User: How can an antibody grip a site where an acidic, polar loop lies beside a hydrophobic patch? The target is a SnoaL-like domain-containing protein from Bacillota.

Target: METSLLPKVIQHFITAANKPDPDAYVNCFSEDAIVHDEGKEWAGKAAISKWSAGHHFSVHITLEPEQHKEHEGETIVAFKVDGDFDKTGLPDPLYLDFYFQLRDDKIKQLAIRLSTGWT

Starting Fv: VH: QVQLVQSGAEVKKPGASVKVSCKASGYIFFKHTMNWMRQAPGQGLEWMGWINPLFGFTKYADKFQGRVTFTLDTSISTAYMELSRLRSDDTAVYYCARRAGSRGGGLDYWGQGTLVTVSS VL: DVVMTQSPLSLPVTLGQPASISCRSSQSVVQSDGVNVLHWYLQKPGQSPQLLIYKASNRASGVPDRFSGSGSGTDFTLKISRVEAEDVGVYYCMQSVNYRYTFGQGTKLEIK

Backbone model:
């Protein structure tokens, strides 16, 4: 997948996620950003930093972009996800869809969902 | 050092619910699936299911489907098992145990057990 | 469901002698990567179970080398080369294929 077609902030997000660079990752979000993950909300950079430290960086998550699309003002990226987590009962490979809402070249909202298939 | 510390013994009447906690320490909570087992008096071990703490996915043994719910509080590295509509044959010691690493490892650390007594 | 059958269910052993416990599964416990996902636990009197052997033949940390596991597919064996007093308890095999775990009935080891 050609990541140069994504908005710049999302390209920086993917780079920071995989480097890894926690500070650059969090800096992709606006001050009032919200992450929706597992039916929970993490509001503001401080909460997002804590969420990313646990859910992404502590288990060395990598995000391999596979496809993307634009839908109703959102950028949706399908990632192949790997890391140091127990893979029992998960699809192999694991795919997650990240729904980005952008404002002023920052991520305003991010929702994460298990992929149900792209055609 | 890895520890799993469970909540104390419970006495319940038939028809009630019980919620057992399992607090983890000494490891990265998100790395290891948490399993729940029980052991009725004088009986063998029985697997109830697991919860993946990173993604919140669960698997329940068929026998317990519809009566058991696993939940988490990741802020305090704690897993919970709730069993509803209790009956006398639910009297058992309930254990939590984490799964070692990926790739089909065993249950390497166990909680101390929680006795749940259901009496009519 | 995969049914795990242990033999014997009761095992009286003279101190210092070998012991052997069989575990048979109703279906293969070989994972797609070729690994036998069969594990052994010891539950000493009044204690929680503890992992002895994982993936058929690997000793868990701190487990003495007098314990060994062998077998593949559907037939597995736990051996204790020289039984000590501290080995008393109930031994369980467990399979973990297809993310639905089942235990054997247990084998009670006692010193006679």
């Amino acid at each position: 997948m050609e990541t140069s077609l994504l908005p710049k902030v999302i390209q920086h997000f993917i780079t920071a996620a995989n480097k890894p660079d926690p500070d650059a990752y969090v800096n992709c979000f606006s001050e009032d950003a919200i992450v929706h993950d597992e039916g929970k909300e993490w509001a503001g950079k401080a909460a997002i930093s804590k969420w990313s430290a646990g859910h992404h960086f502590s288990v060395h998550i990598t995000l391999e972009p596979e496809q993307h699309k634009e839908h109703e003002g959102e950028t949706i990226v399908a990632f192949k996800v790997d890391g140091d987590f127990d893979k029992t009962g998960l699809p192999d490979p694991l795919y997650l869809d990240f729904y980005f809402q952008l404002r002023d070249d920052k991520i305003k909202q991010l929702a994460i969902r298990l992929s149900t298939g792209w055609t | 050092q890895v520890q799993l510390v469970q909540s104390g013994a419970e006495v319940k009447k038939p028809g009630a619910s019980v919620k057992v906690s399992c607090k983890a320490s000494g490891y990265i909570f998100f790395k290891h699936t948490m399993n729940w087992m029980r052991q009725a008096p004088g009986q063998g071990l029985e697997w109830m299911g697991w919860i993946n703490p990173l993604f919140g996915f669960t698997k329940y043994a068929d026998k317990f489907q519809g009566r058991v719910t696993f939940t988490l509080d990741t802020s305090i590295s704690t897993a919970y098992m709730e069993l509803s509509r209790l009956r006398s044959d639910d009297t058992a010691v309930y254990y939590c145990a984490r799964r070692a690493g990926s790739r089909g490892g065993g249950l390497d650390y166990w909680g101390q057990g929680t006795l749940v007594t259901v009496s009519s | 469901d995969v049914v795990m059958t242990q033999s014997p269910l009761s095992l009286p052993v003279t101190l210092g002698q070998p012991a052997s416990i069989s575990c048979r599964s109703s279906q293969s416990v070989v994972q797609s990567d070729g690994v036998n996902v069969l594990h052994w636990y010891l539950q000493k009197p009044g204690q929680s179970p503890q992992l002895l052997i994982y993936k058929a033949s690997n000793r868990a940390s701190g487990v003495p080398d007098r314990f060994s596991g062998s077998g593949s597919g559907t037939d597995f064996t736990l051996k204790i080369s020289r039984v000590e007093a501290e080995d008393v308890g109930v031994y369980y095999c467990m399979q973990s294929v297809n993310y639905r775990y089942t235990f054997g009935q247990g084998t009670k080891l006692e010193i006679k």

Reply: It must cover the nonpolar surface while offering partners to polar groups that lose their water. Every structure and outcome here comes from computational prediction, without measurement.

HC and LC denote the antibody's heavy and light chains, each numbered sequentially. Initially, HC K31, T33, N52 and R99 hold target D86, while HC L54, F55 and F57 cover the patch around target F85 and L90.

User: What does HC K31->N + HC N52->Y do?

Reply: It scores far below the starting design. Both original residues hydrogen-bond to the backbone of target D86. The variant has no reliable predicted placement, so its contacts cannot show which replacement hurts.

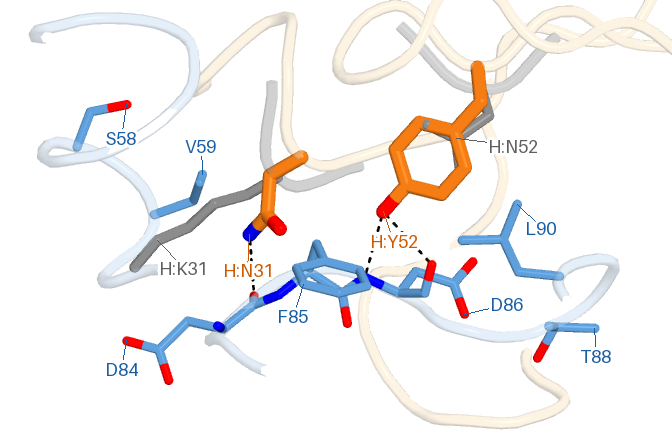
HC K31->N + HC N52->Y near target D84, F85 and D86, with old side chains gray, new ones orange and target residues blue. Throughout, dashed lines are the polar contacts of just the one model drawn; the description keeps to bonds found in a majority of the models.

User: And HC I28->Y + HC F55->R + HC S102->V?

Reply: This scores about level with the start, which remains the running best. HC R55 trades hydrophobic contacts with target F85, L90 and L94 for salt bridges to target D37 and E38, possibly an even exchange. HC Y28 rests on target S58, and HC 102 makes no lasting contact either way.

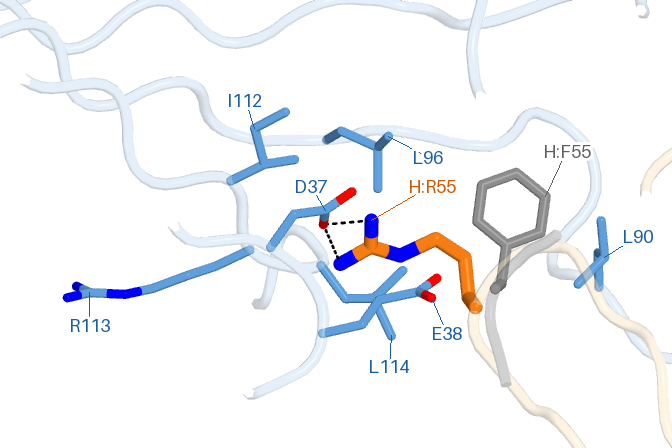
HC F55->R beside target D37, E38 and L96.

User: What about HC T33->V + HC R99->E + LC Y99->K?

Reply: By the model, it is less likely to bind than the start. HC V33 loses threonine's hydrogen bonds to target D86, and HC E99 replaces a salt bridge to that aspartate with a like charge, which probably repels it. LC K99 touches target T88 but loses G89.

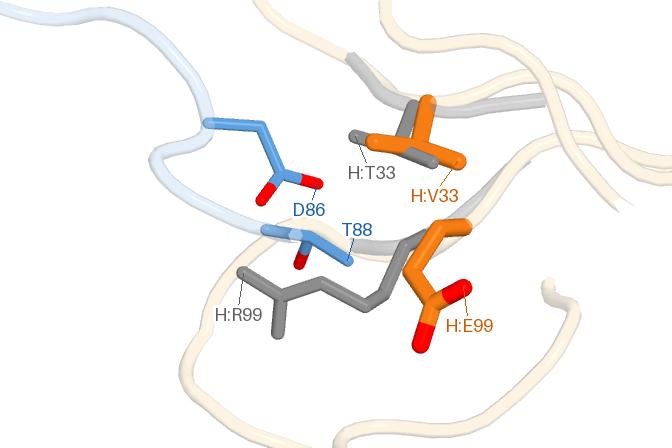
HC T33->V + HC R99->E with target D86 and T88.

User: How does HC G101->L + LC N98->T fare?

Reply: It scores above the start and becomes the running best. In CDR-H3, HC L101 lies against target F85 and D86, where glycine has no stable contact. LC 98 stays uninvolved, so the added packing is the likelier cause, although neither replacement is tested alone.

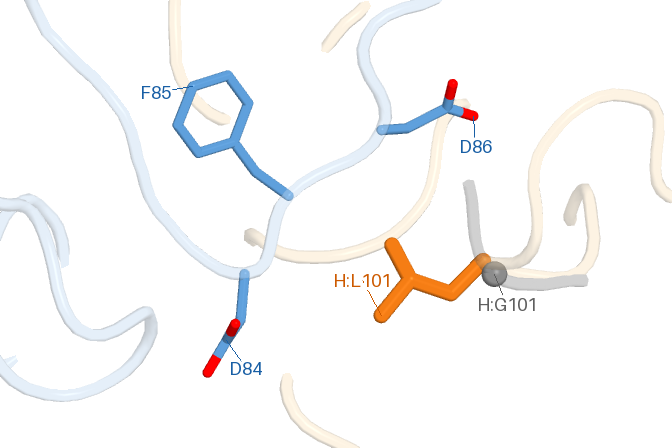
HC G101->L beside target D84, F85 and D86.

User: On that background, HC F30->Y + HC N52->Y + HC L101->W?

Reply: This falls far below the running best. HC Y30 still meets target G54 and H55, HC Y52 keeps a hydrogen bond to the target D86 backbone and adds packing, and HC W101 extends to target D84. These contacts do not explain the drop, though crowding is possible.

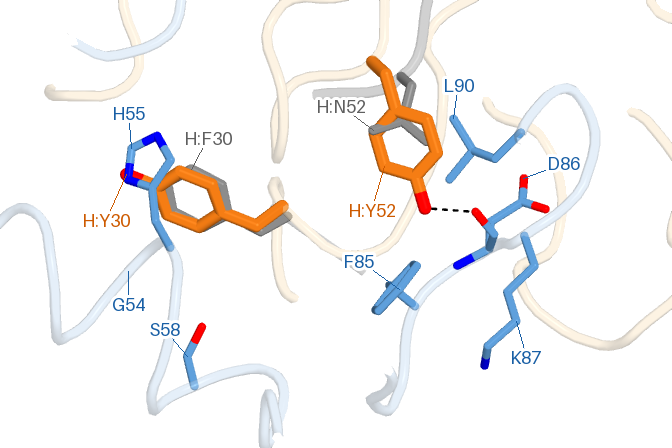
HC F30->Y + HC N52->Y near target G54, H55, F85 and D86.

User: What happens with HC L54->W alone?

Reply: The model makes it much less likely to bind than the running best. Leucine sits against target H55, V59 and F85. Tryptophan bonds to the target H55 backbone and reaches I61, V81, L90 and L94, while HC F55 loses target F85 and L94. The larger ring seems to displace its CDR-H2 neighbor.

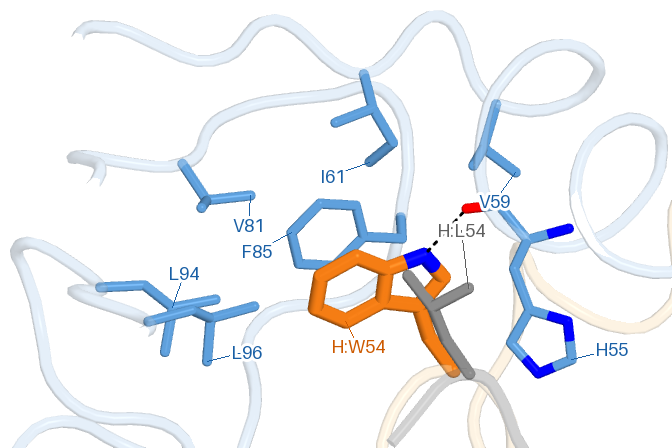
HC L54->W among target H55, I61, V81, F85 and L94.

User: And HC I28->L + HC W50->Q + LC Y99->D?

Reply: It scores below the running best. HC L28 settles on target S58, but the rings covering target T88 and G89 are gone: HC Q50 only grazes them, and LC D99 makes no consistent contact. HC L101 also loses target F85. Uncovering the loop plausibly accounts for the decline.

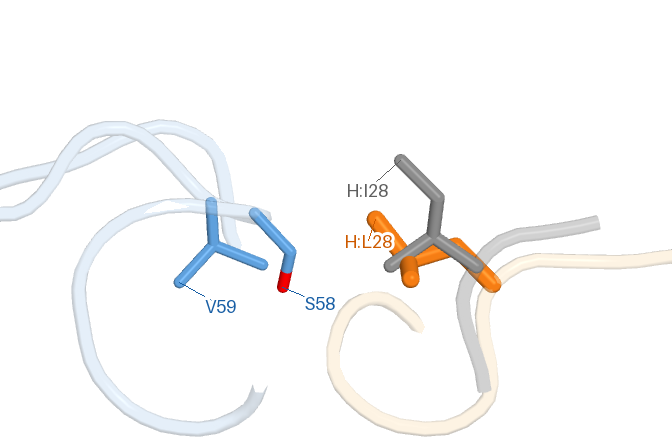
HC I28->L beside target S58 and V59.

User: What comes of HC I28->P + HC F55->W + HC L101->V?

Reply: Binding is predicted to be far less likely than for the running best. HC P28 gives up a faint contact, HC W55 gains target I61, V81 and L96 but loses L90, and the shorter HC V101 hardly reaches target F85 and D86. Excess bulk, lost reach or proline's rigidity could each contribute.

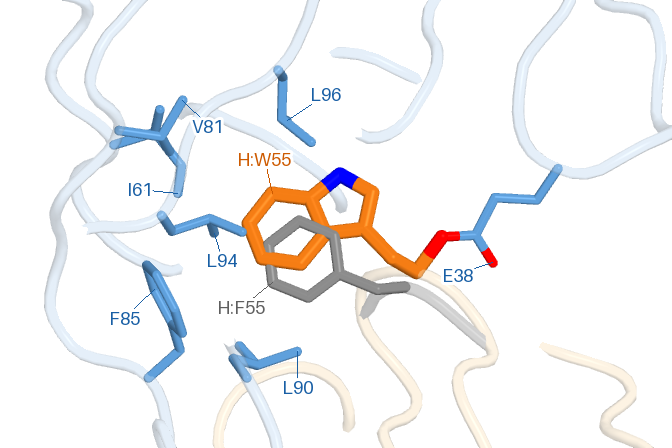
HC F55->W among target I61, V81, F85 and L96.

User: How about HC I28->W + LC Y99->S?

Reply: The pair scores far below the running best. HC W28 leans on target S58, while LC S99 loses target T88 and merely brushes G89. Serine may be too small to cover the loop, but the tryptophan could share the blame.

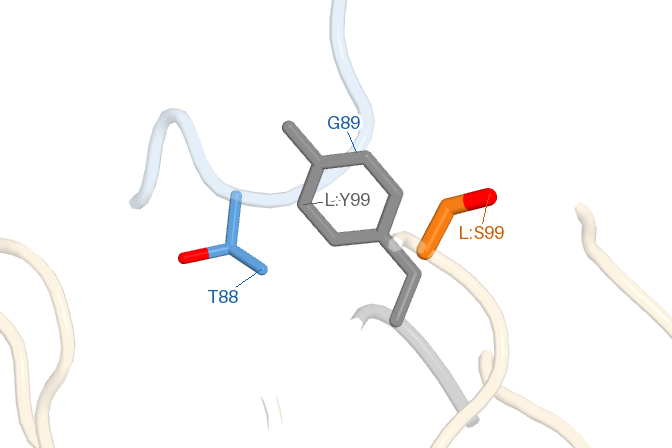
LC Y99->S with target T88 and G89.

User: What does a round with just HC T33->N give?

Reply: It scores above the running best and is carried forward. This CDR-H1 residue still lies against target D86, now hydrogen-bonding through its backbone instead of its side chain, and HC L101 loses its contact with that aspartate. The gain belongs to asparagine, though the contacts leave the reason unclear.

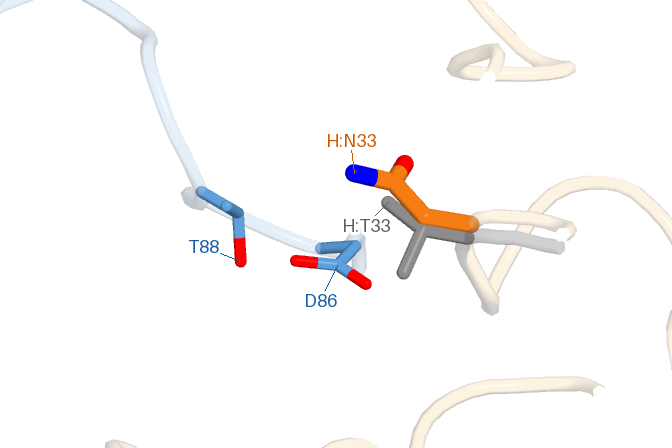
HC T33->N beside target D86 and T88.

User: Then HC G56->N + HC F57->L + LC Y99->H?

Reply: More likely to bind, by the model, this becomes the running best. HC N56 rests against target E38, which glycine only skims. HC L57 keeps target L114 but releases L90, and LC H99 keeps target G89 but releases T88. HC N33 also gains a side-chain hydrogen bond to target D86. The new contacts may outweigh the lost ones, but no single replacement can be credited.

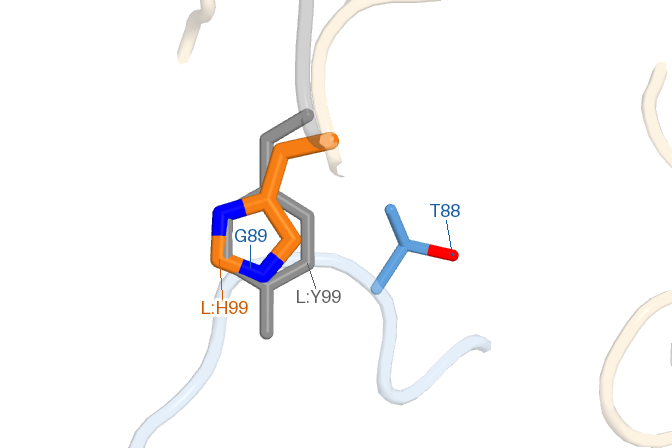
LC Y99->H near target T88 and G89.

User: And HC I28->Q + HC N52->D + HC N56->A?

Reply: That lands far below the running best. HC D52 loses the hydrogen bond to the target D86 backbone and brings negative charge near an acid, the likeliest cause. HC Q28 remains marginal at target S58, and HC A56 still touches target E38.

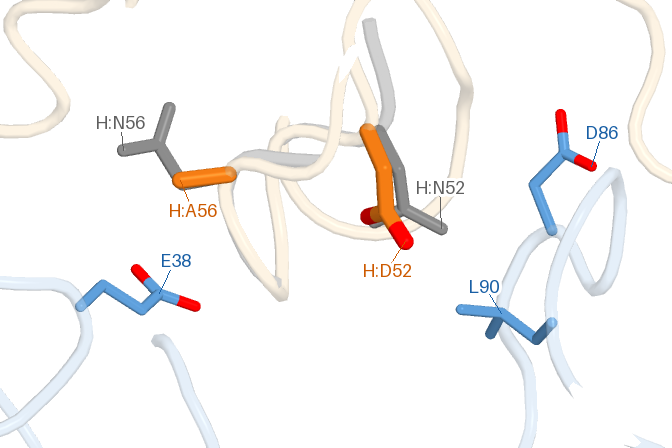
HC N52->D + HC N56->A with target E38, D86 and L90.

User: What about HC N33->Q + HC N52->Y?

Reply: It is far less likely to bind than the running best, by the model. Both asparagines hydrogen-bond to target D86, and their replacements yield no dependable structure for the complex. Larger side chains may not fit around this loop.

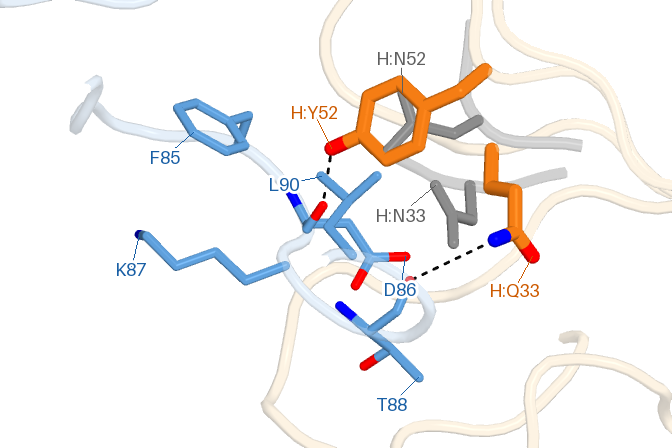
HC N33->Q + HC N52->Y near target F85, D86 and T88.

User: How does HC N33->Y + HC W50->L + HC L54->T do?

Reply: It scores far below the running best. HC Y33 bonds to the target T88 backbone, but HC N52 loses its bond to target D86. HC L50 leaves target T88 and G89, and HC T54 bonds to target H55 but loses V59. The new bonds apparently cannot make up for the disturbed grip on the loop.

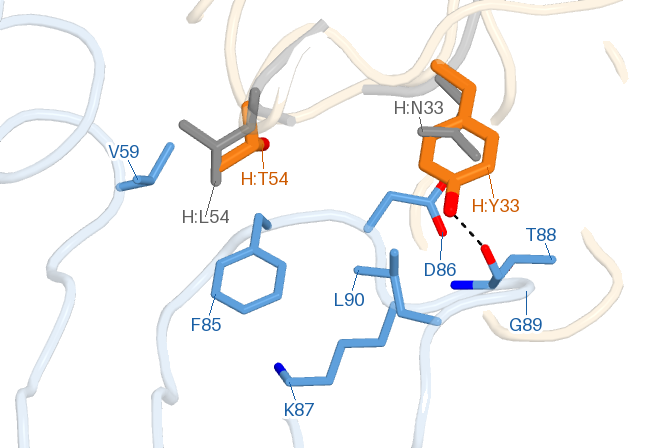
HC N33->Y + HC L54->T among target V59, F85, D86 and T88.

User: Which design is best overall, and what does this target want?

Reply: The best carries HC T33->N + HC G56->N + HC F57->L + HC G101->L + LC N98->T + LC Y99->H. It scores far above the start, with a confidently predicted interface.

Final Fv: VH: QVQLVQSGAEVKKPGASVKVSCKASGYIFFKHNMNWMRQAPGQGLEWMGWINPLFNLTKYADKFQGRVTFTLDTSISTAYMELSRLRSDDTAVYYCARRALSRGGGLDYWGQGTLVTVSS VL: DVVMTQSPLSLPVTLGQPASISCRSSQSVVQSDGVNVLHWYLQKPGQSPQLLIYKASNRASGVPDRFSGSGSGTDFTLKISRVEAEDVGVYYCMQSVTHRYTFGQGTKLEIK

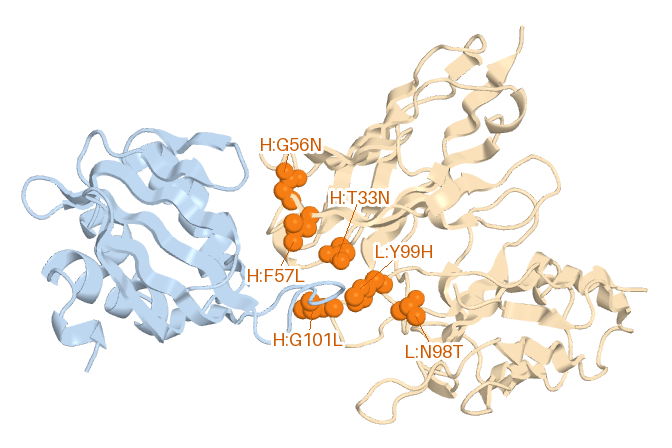
The final complex, with the target pale blue, the binder pale orange and side chains that differ from the start as orange spheres.

The predictions favor surrounding target D86 with compact, neutral hydrogen-bonding partners, HC N33 and N52, and a positive charge, HC R99. They favor leucines at HC 54 and 101 against target F85, and rings at HC 50 and LC 99 over the target's T88 and G89 stretch. HC F55 suits the hydrophobic patch, though arginine reaching nearby acids appears tolerated. HC N56 and L57 add contacts with target E38 and L114.

They disfavor tryptophan at HC 54. With less certainty, because the replacements come in groups, they also disfavor acids near target D86, larger residues at HC 33 and 52, and removing the rings that cover the loop.